Student: The target is a DUF4145 domain-containing protein from a Poribacteria bacterium, possibly just one domain of it: MEKTDTEKLEILLKHWIEHNEEHAKEFGEWAERVKTLGNIAVHDDIGKAVEKMREANEYLLKALMMLER

The starting binder is an antibody Fv: VH: EVQLVESGGGLVQPGGSLRLSCAASGFIYKYASTHWVRQSPGKGLEWVARILASLGIIRYADSVKGRFTISADTSKNTAYLQMNSLRAEDTAIYYCSRLEIAARPIRSYWGQGTLVTVSS VL: DIQMTQSPILLSASVGDRVTITCRASQDIEILLAWYQQRTNGSPRLLIYSASKLASGVPSRFSGSRSGTDFTLTISSLQPEDEADYYCQQLYSTVFTFGAGTKVEIK

Here is the predicted structure of the unmutated complex.
Amino acid sequence: MEKTDTEKLEILLKHWIEHNEEHAKEFGEWAERVKTLGNIAVHDDIGKAVEKMREANEYLLKALMMLER
Amino acid sequence: EVQLVESGGGLVQPGGSLRLSCAASGFIYKYASTHWVRQSPGKGLEWVARILASLGIIRYADSVKGRFTISADTSKNTAYLQMNSLRAEDTAIYYCSRLEIAARPIRSYWGQGTLVTVSS
Amino acid sequence: DIQMTQSPILLSASVGDRVTITCRASQDIEILLAWYQQRTNGSPRLLIYSASKLASGVPSRFSGSRSGTDFTLTISSLQPEDEADYYCQQLYSTVFTFGAGTKVEIK
Repeated sequence: MEKTDTEKLEILLKHWIEHNEEHAKEFGEWAERVKTLGNIAVHDDIGKAVEKMREANEYLLKALMMLER
Repeated sequence: EVQLVESGGGLVQPGGSLRLSCAASGFIYKYASTHWVRQSPGKGLEWVARILASLGIIRYADSVKGRFTISADTSKNTAYLQMNSLRAEDTAIYYCSRLEIAARPIRSYWGQGTLVTVSS
Repeated sequence: DIQMTQSPILLSASVGDRVTITCRASQDIEILLAWYQQRTNGSPRLLIYSASKLASGVPSRFSGSRSGTDFTLTISSLQPEDEADYYCQQLYSTVFTFGAGTKVEIK
């Protein structure tokens, strides 16, 4: 039985949200390493990217919440 | 079955601190967020804070930002609300609530609440 | 912050009546609106999510609808156990604002 596009999108949204957080954590780890090396500007820029990725995940969570089955 | 139990409420003087706990029993859903919602005596509900720890999402109401800290210990199935610099207007029953937004149907659970009284 | 204006503040009705509670959002919130019931000395309970979806275990006499930024909770035939406070909550922004509440009393 083939999955509907709605069922496929539900699976993809969960997958995308998980992968975004995995990347955000990795970004955060490297931002801390760079801060330890004294490059505060790079730390701040990567930290901002982490914030934006988590904001993006909030929109994906809203989409998931609204998705009808 | 998921059950939520709040604890840590009590009487405290203005400027004091309290730590509330919200212990969950039962299965934890990956995309469940934990919320703190308070209700002053004879008044309505006010949302305070939320955490979705698996996704690094933490949000606060402006009225508590900088004074309250929400956190979670997933190994203990417990969320916390550290309340510092307490004011009289923080007096309320504090409920914890869990919202499972990826569940179908969406599921919502509430504890019975814990009373916080901030008074001289 | 998104303001949720709830009306009426107090509603008095008889068993069997159709009652309607309204919540207006100060901006577009899509369908990200929930309705809660709180009986005297009780905790809140989710009734409706996504504006119109009935939560698990909630009687079918409860329904929700949306017209633009106006949201409506309807109880088709009021029962004694429906005497409670009712709240809407938006789940659209980063802060999840409640309406001020509607008290439903049985005459």

Where do they meet?

Tutor: On a mostly helical surface, taking in target residues between Glu10 and Lys25 and between Arg54 and Arg69. Binder residues are labelled heavy or light, numbered sequentially along each chain; the others are the target's. Structures and outcomes alike are computed, with each effect coming from a comparison of modelled interfaces rather than a measurement.

Student: What comes of phenylalanine in place of heavy Tyr31, with glycine in place of light Glu30?

Tutor: Predicted binding is about the same, so the start remains the running best. The ring gives up hydrogen bonds to Glu18 and the Lys14 backbone but packs against both residues. Glycine hardly reaches Met66, although light Tyr92 now packs there, perhaps compensating.

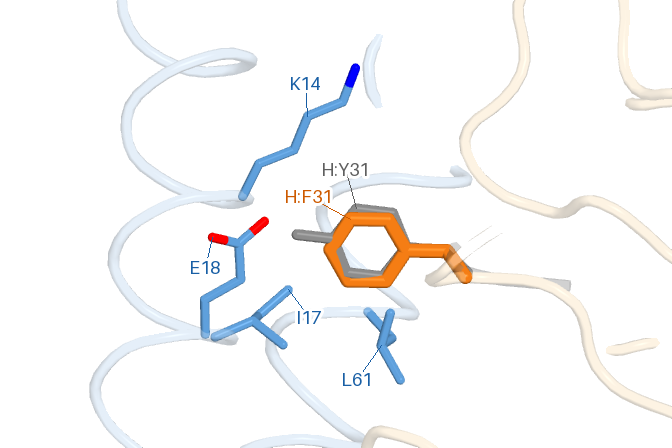
Phenylalanine in place of heavy Tyr31 near Lys14, Ile17 and Glu18, with the old side chain gray, the new one orange and target residues blue. Throughout, dashed lines are the polar contacts of just the one model drawn; the discussion ignores those that don't recur across predictions.

Student: And tryptophan in place of heavy Leu55, with aspartate in place of light Glu30?

Tutor: That is predicted to bind worse. Leucine lay against Ile17, Glu21 and Leu61, and glutamate against Met66. Tryptophan may be too bulky, but the variant has no reliable placement, so contacts cannot settle the cause.

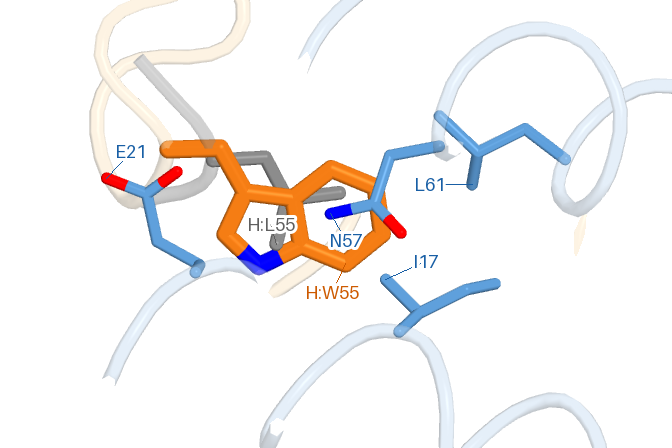
Tryptophan in place of heavy Leu55, overlaid on the earlier design's pose near Ile17, Glu21 and Leu61.

Student: What about histidine in place of heavy Gly56?

Tutor: Predicted binding hardly moves, and it is not kept. Histidine hydrogen-bonds to Glu21 and packs on Arg54, both of which glycine only grazed. Packing lost elsewhere, at Lys14, Glu18 and Leu64, may cancel the gain.

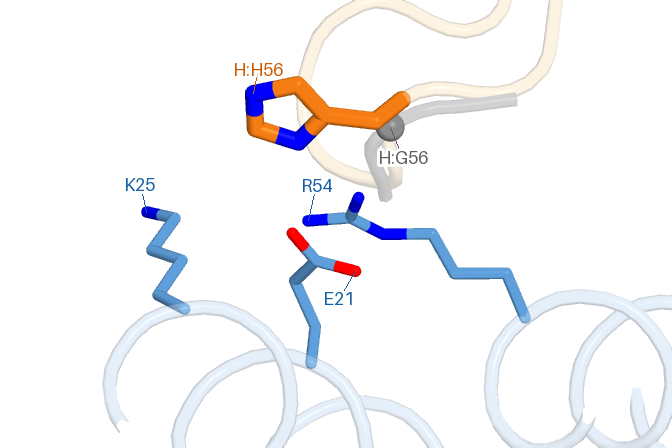
Histidine in place of heavy Gly56, with Glu21, Lys25 and Arg54.

Student: Suppose histidine in place of heavy Gly56 comes with aspartate in place of heavy Ala102.

Tutor: The pair is predicted to bind better and becomes the running best. Histidine makes the same contacts as before. Alanine packed on Leu64, whereas aspartate forms salt bridges with Lys14 and Arg69 and a backbone hydrogen bond to Arg69, despite the like charge of nearby Glu10. Since histidine alone changed little, aspartate seems to make the difference in this setting.

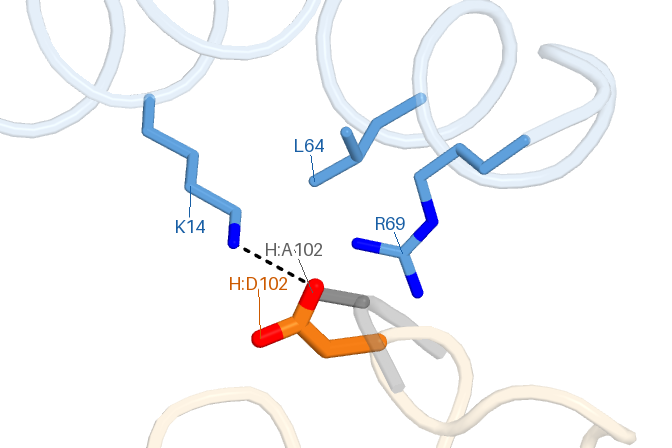
Aspartate in place of heavy Ala102, with Lys14, Leu64 and Arg69.

Student: How does proline in place of heavy Arg59 fare?

Tutor: Worse, by prediction. Arginine's salt bridge with Glu58 disappears, and proline finds no lasting contact. That acidic patch probably wants a long, positive partner.

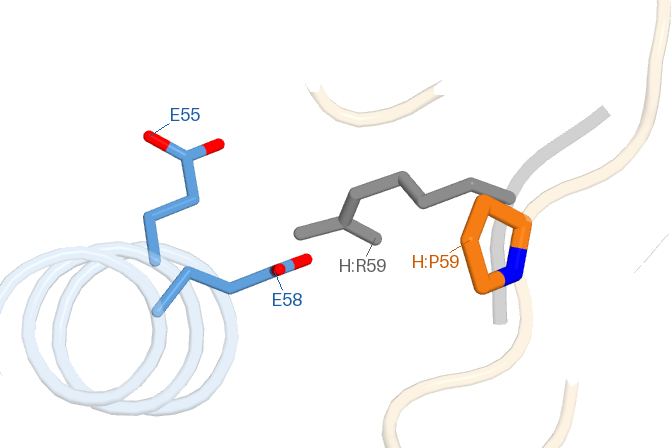
Proline in place of heavy Arg59, with Glu55 and Glu58.

Student: And leucine in place of heavy Arg104?

Tutor: This trial is also predicted to bind worse. Arginine hydrogen-bonded to the backbone of Leu64, Met65 and Leu67, where a helix ends. Leucine keeps the packing on Arg69 and removes a like-charge pairing with it, but its side chain cannot donate those bonds, which apparently matter more.

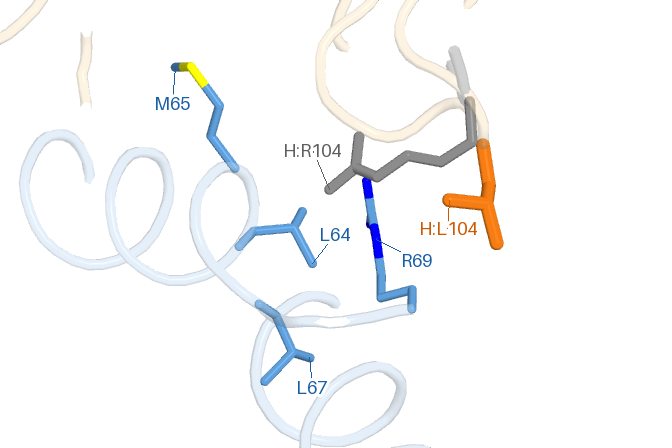
Leucine in place of heavy Arg104, with Leu64, Met65, Leu67 and Arg69.

Student: What does phenylalanine in place of light Thr94 do?

Tutor: It is predicted to bind better, and joins the running best. Threonine only brushed Glu58, while the ring packs against Glu55, Glu58 and Tyr59. It probably covers unused surface, since even glutamates offer carbon stretches to lean on.

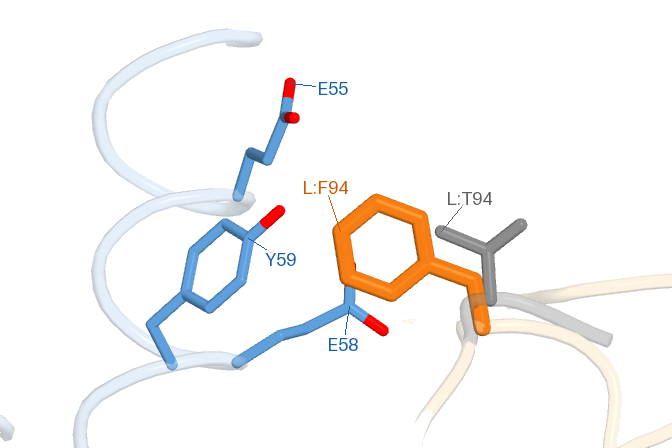
Phenylalanine in place of light Thr94, with Glu55, Glu58 and Tyr59.

Student: What about glutamate in place of heavy Ile101?

Tutor: The prediction is for worse binding. Isoleucine packed on Leu61 and Met65; glutamate keeps only Met65, and heavy Leu55 loses Leu61 too. A charge likely sits poorly on this hydrophobic patch.

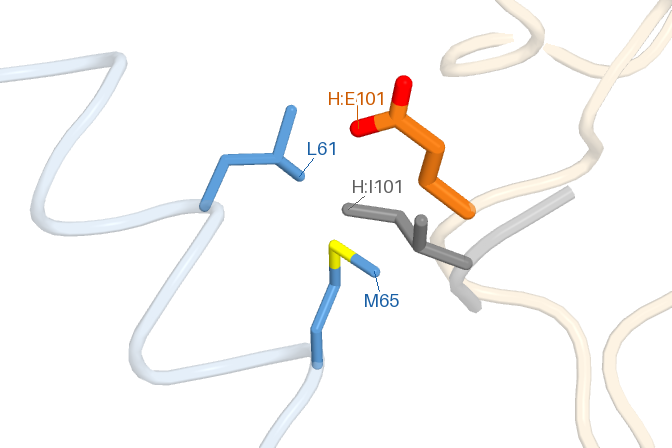
Glutamate in place of heavy Ile101, with Leu61 and Met65.

Student: And asparagine in place of heavy Asp102, plus glutamine in place of light Leu32?

Tutor: Together they are predicted to bind worse. Asparagine loses the salt bridges but hydrogen-bonds to Lys14 and keeps the backbone bond to Arg69. Glutamine retains Met66 while losing leucine's packing on Lys62 and Met65. This trial cannot separate those losses.

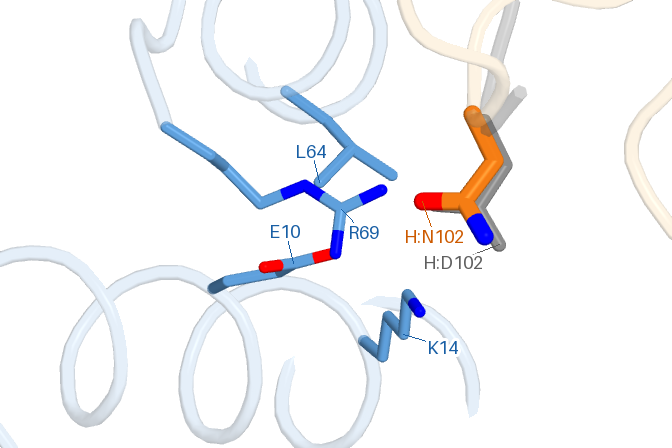
Asparagine in place of heavy Asp102, with Glu10, Lys14, Leu64 and Arg69.

Student: How about methionine in place of heavy Arg50, with aspartate in place of light Glu30?

Tutor: Predicted binding gets worse. Methionine cannot replace arginine's salt bridge to Glu58, and light Phe94 slips off Glu55 and Tyr59. Aspartate still packs on Met66, so the lost bridge is the likelier cause, though neither substitution is tested alone.

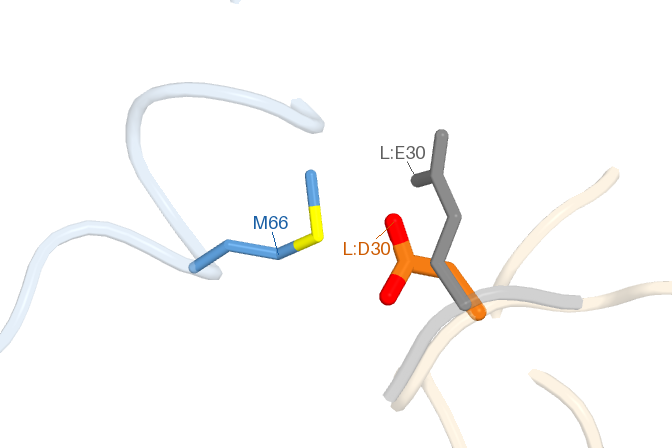
Aspartate in place of light Glu30, with Met66.

Student: What happens with phenylalanine in place of heavy Ile106?

Tutor: There is no real predicted change, so isoleucine stays. Either side chain packs on Met65, but with the ring present, light Leu32 and light Leu91 lose that contact. Extra bulk may simply displace its neighbours.

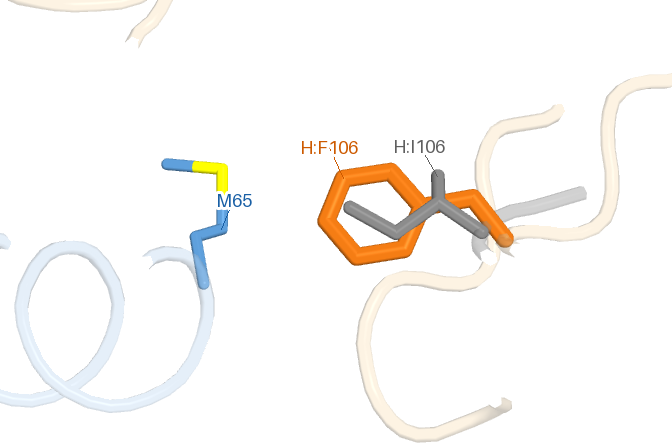
Phenylalanine in place of heavy Ile106, with Met65.

Student: And serine in place of heavy Tyr29, with phenylalanine in place of heavy Tyr31?

Tutor: This pair is predicted to bind better, and both enter the running best. Heavy position 29 has no stable target contact either way. Heavy Phe31 keeps Ile17 and trades the hydrogen bond to Glu18 for packing on Lys14 and Glu18, while heavy Leu52 gains Leu61. Closer packing may help, but phenylalanine appeared earlier in a neutral pair, so neither substitution earns sole credit.

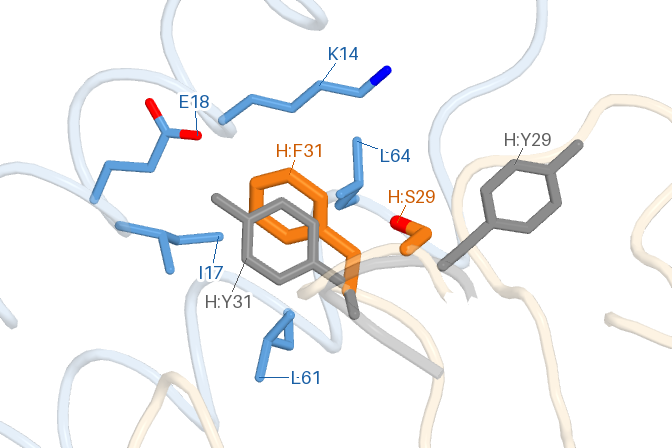
Serine in place of heavy Tyr29 and phenylalanine in place of heavy Tyr31, with Lys14, Ile17, Glu18 and Leu61.

Student: What about serine in place of heavy Asp102?

Tutor: Predicted binding holds level, and aspartate stays. In the current running best it only skims Glu10, Lys14 and Leu64, without its earlier salt bridges. Serine skims Glu10 and Lys14 too, so there seems little to lose.

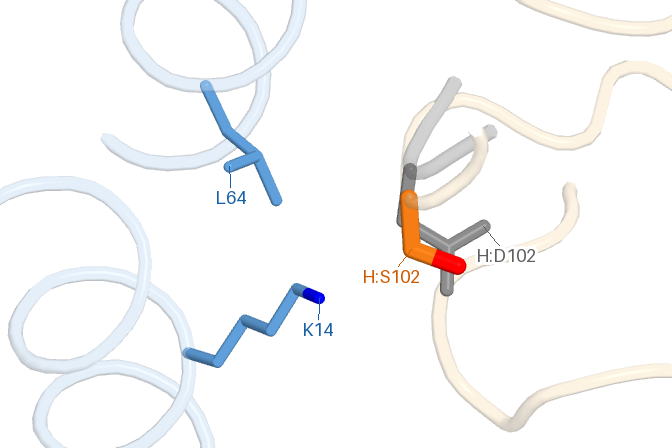
Serine in place of heavy Asp102, with Lys14 and Leu64.

Student: And aspartate in place of light Ile31?

Tutor: Much the same predicted binding, so it is not adopted. Isoleucine's packing on Met66 dwindles to a graze, and light Glu30 loses that contact as well, suggesting this edge contributes little.

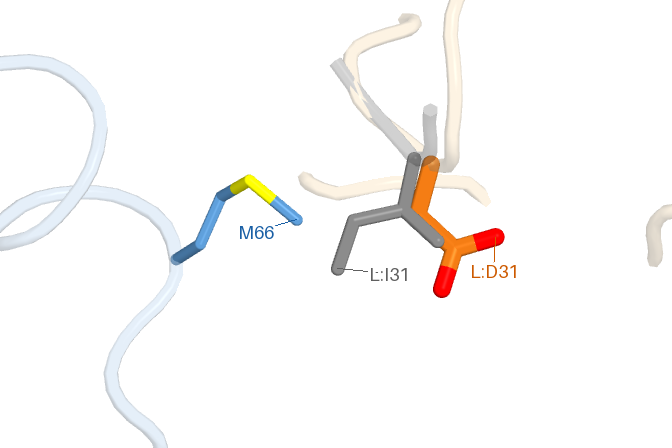
Aspartate in place of light Ile31, with Met66.

Student: What if aspartate in place of light Ile31 comes with histidine in place of light Tyr92?

Tutor: Again the prediction is essentially unchanged, as is the running best. Aspartate scarcely meets Met66. Histidine keeps tyrosine's hydrogen bond to Lys62, presumably because the binder's backbone makes it.

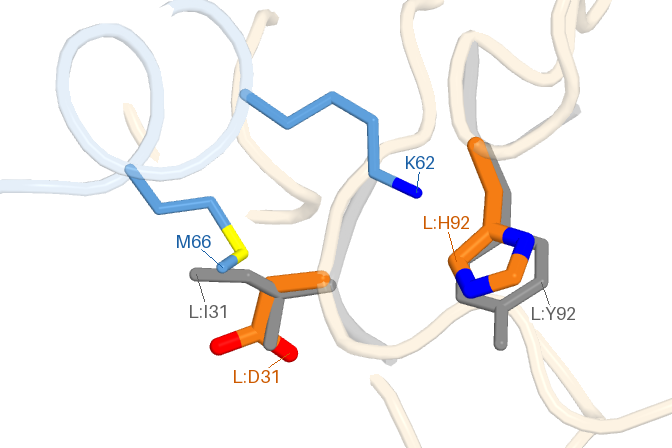
Aspartate in place of light Ile31 and histidine in place of light Tyr92, with Lys62 and Met66.

Student: How about glycine in place of heavy Ser54, with glutamine in place of heavy Asp102?

Tutor: They are predicted to bind about as well, and neither is kept. Old and new residues alike are marginal, heavy 54 near Glu21 and heavy 102 near Glu10 and Lys14. Heavy Lys30 loses its salt bridge to Glu18 without evident cost.

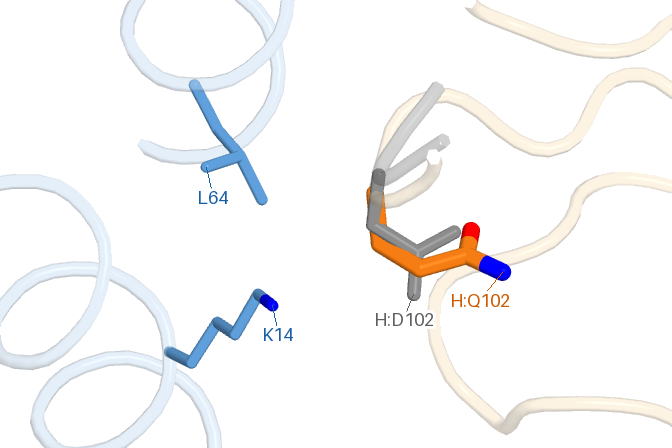
Glutamine in place of heavy Asp102, with Lys14 and Leu64.

Student: What does asparagine in place of heavy Leu55 do?

Tutor: It is predicted to bind far worse. Asparagine still packs on Glu21 and adds hydrogen bonds to Asn57 and, through its backbone, Arg54, but it abandons Ile17 and Leu61. Those polar bonds apparently cannot replace a well-fitted hydrophobic side chain.

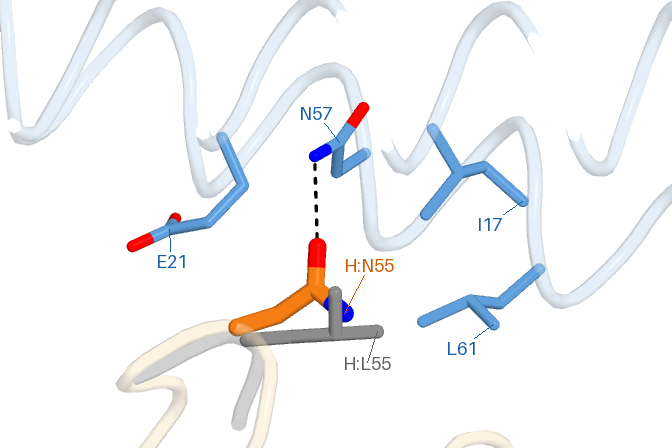
Asparagine in place of heavy Leu55, with Ile17, Glu21, Asn57 and Leu61.

Student: And glutamine in place of heavy Phe31, with tyrosine in place of heavy Arg59?

Tutor: Predicted binding is far worse here too. The ring's packing on Lys14, Ile17 and Glu18 shrinks to a faint touch on Glu18. Tyrosine gives up the Glu58 salt bridge and merely brushes Glu55. Both losses plausibly count, in unknown shares.

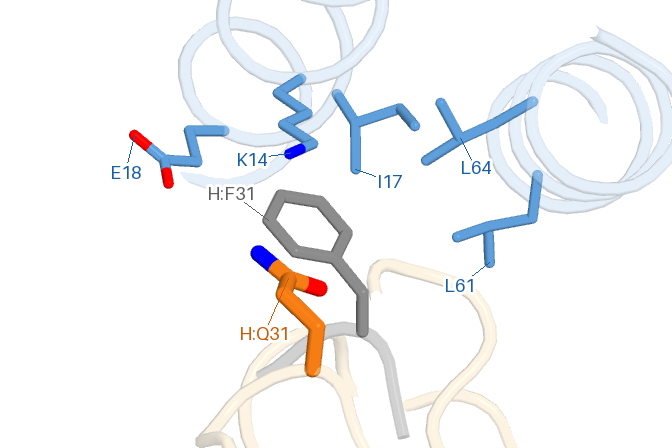
Glutamine in place of heavy Phe31, with Lys14, Ile17, Glu18 and Leu61.

Student: Which design comes out best overall?

Tutor: The one carrying heavy Ser29, heavy Phe31, heavy His56, heavy Asp102 and light Phe94: VH: EVQLVESGGGLVQPGGSLRLSCAASGFISKFASTHWVRQSPGKGLEWVARILASLHIIRYADSVKGRFTISADTSKNTAYLQMNSLRAEDTAIYYCSRLEIDARPIRSYWGQGTLVTVSS VL: DIQMTQSPILLSASVGDRVTITCRASQDIEILLAWYQQRTNGSPRLLIYSASKLASGVPSRFSGSRSGTDFTLTISSLQPEDEADYYCQQLYSFVFTFGAGTKVEIK

It is predicted to bind far better than the start, though its modelled interface is only moderately certain.

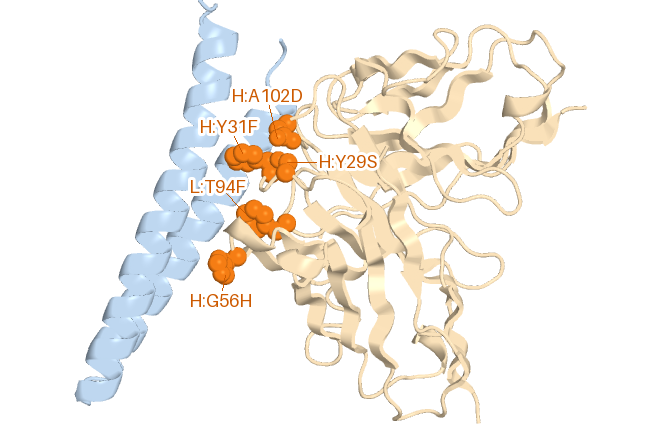
The whole final complex, with the target pale blue, the binder pale orange and side chains that differ from the start as orange spheres.

Student: So what does this target want from a binder?

Tutor: The predictions favor hydrophobic cover over Ile17, Leu61 and Met65, supplied by heavy Leu55, heavy Ile101 and an aromatic ring at heavy 31, probably helped by light Leu32. Around that core they favor arginines at heavy 59 and probably heavy 50 facing Glu58, heavy Arg104 bonding to the backbone at the helix end, and a ring at light 94 against Glu55, Glu58 and Tyr59.

Heavy 54, light 31 and light 92 appear tolerant, as does heavy 102 in the final setting, and extra bulk at heavy 106 brings no gain. The predictions argue against putting polar or charged side chains on the hydrophobic core, removing those arginines and, less certainly, enlarging heavy 55.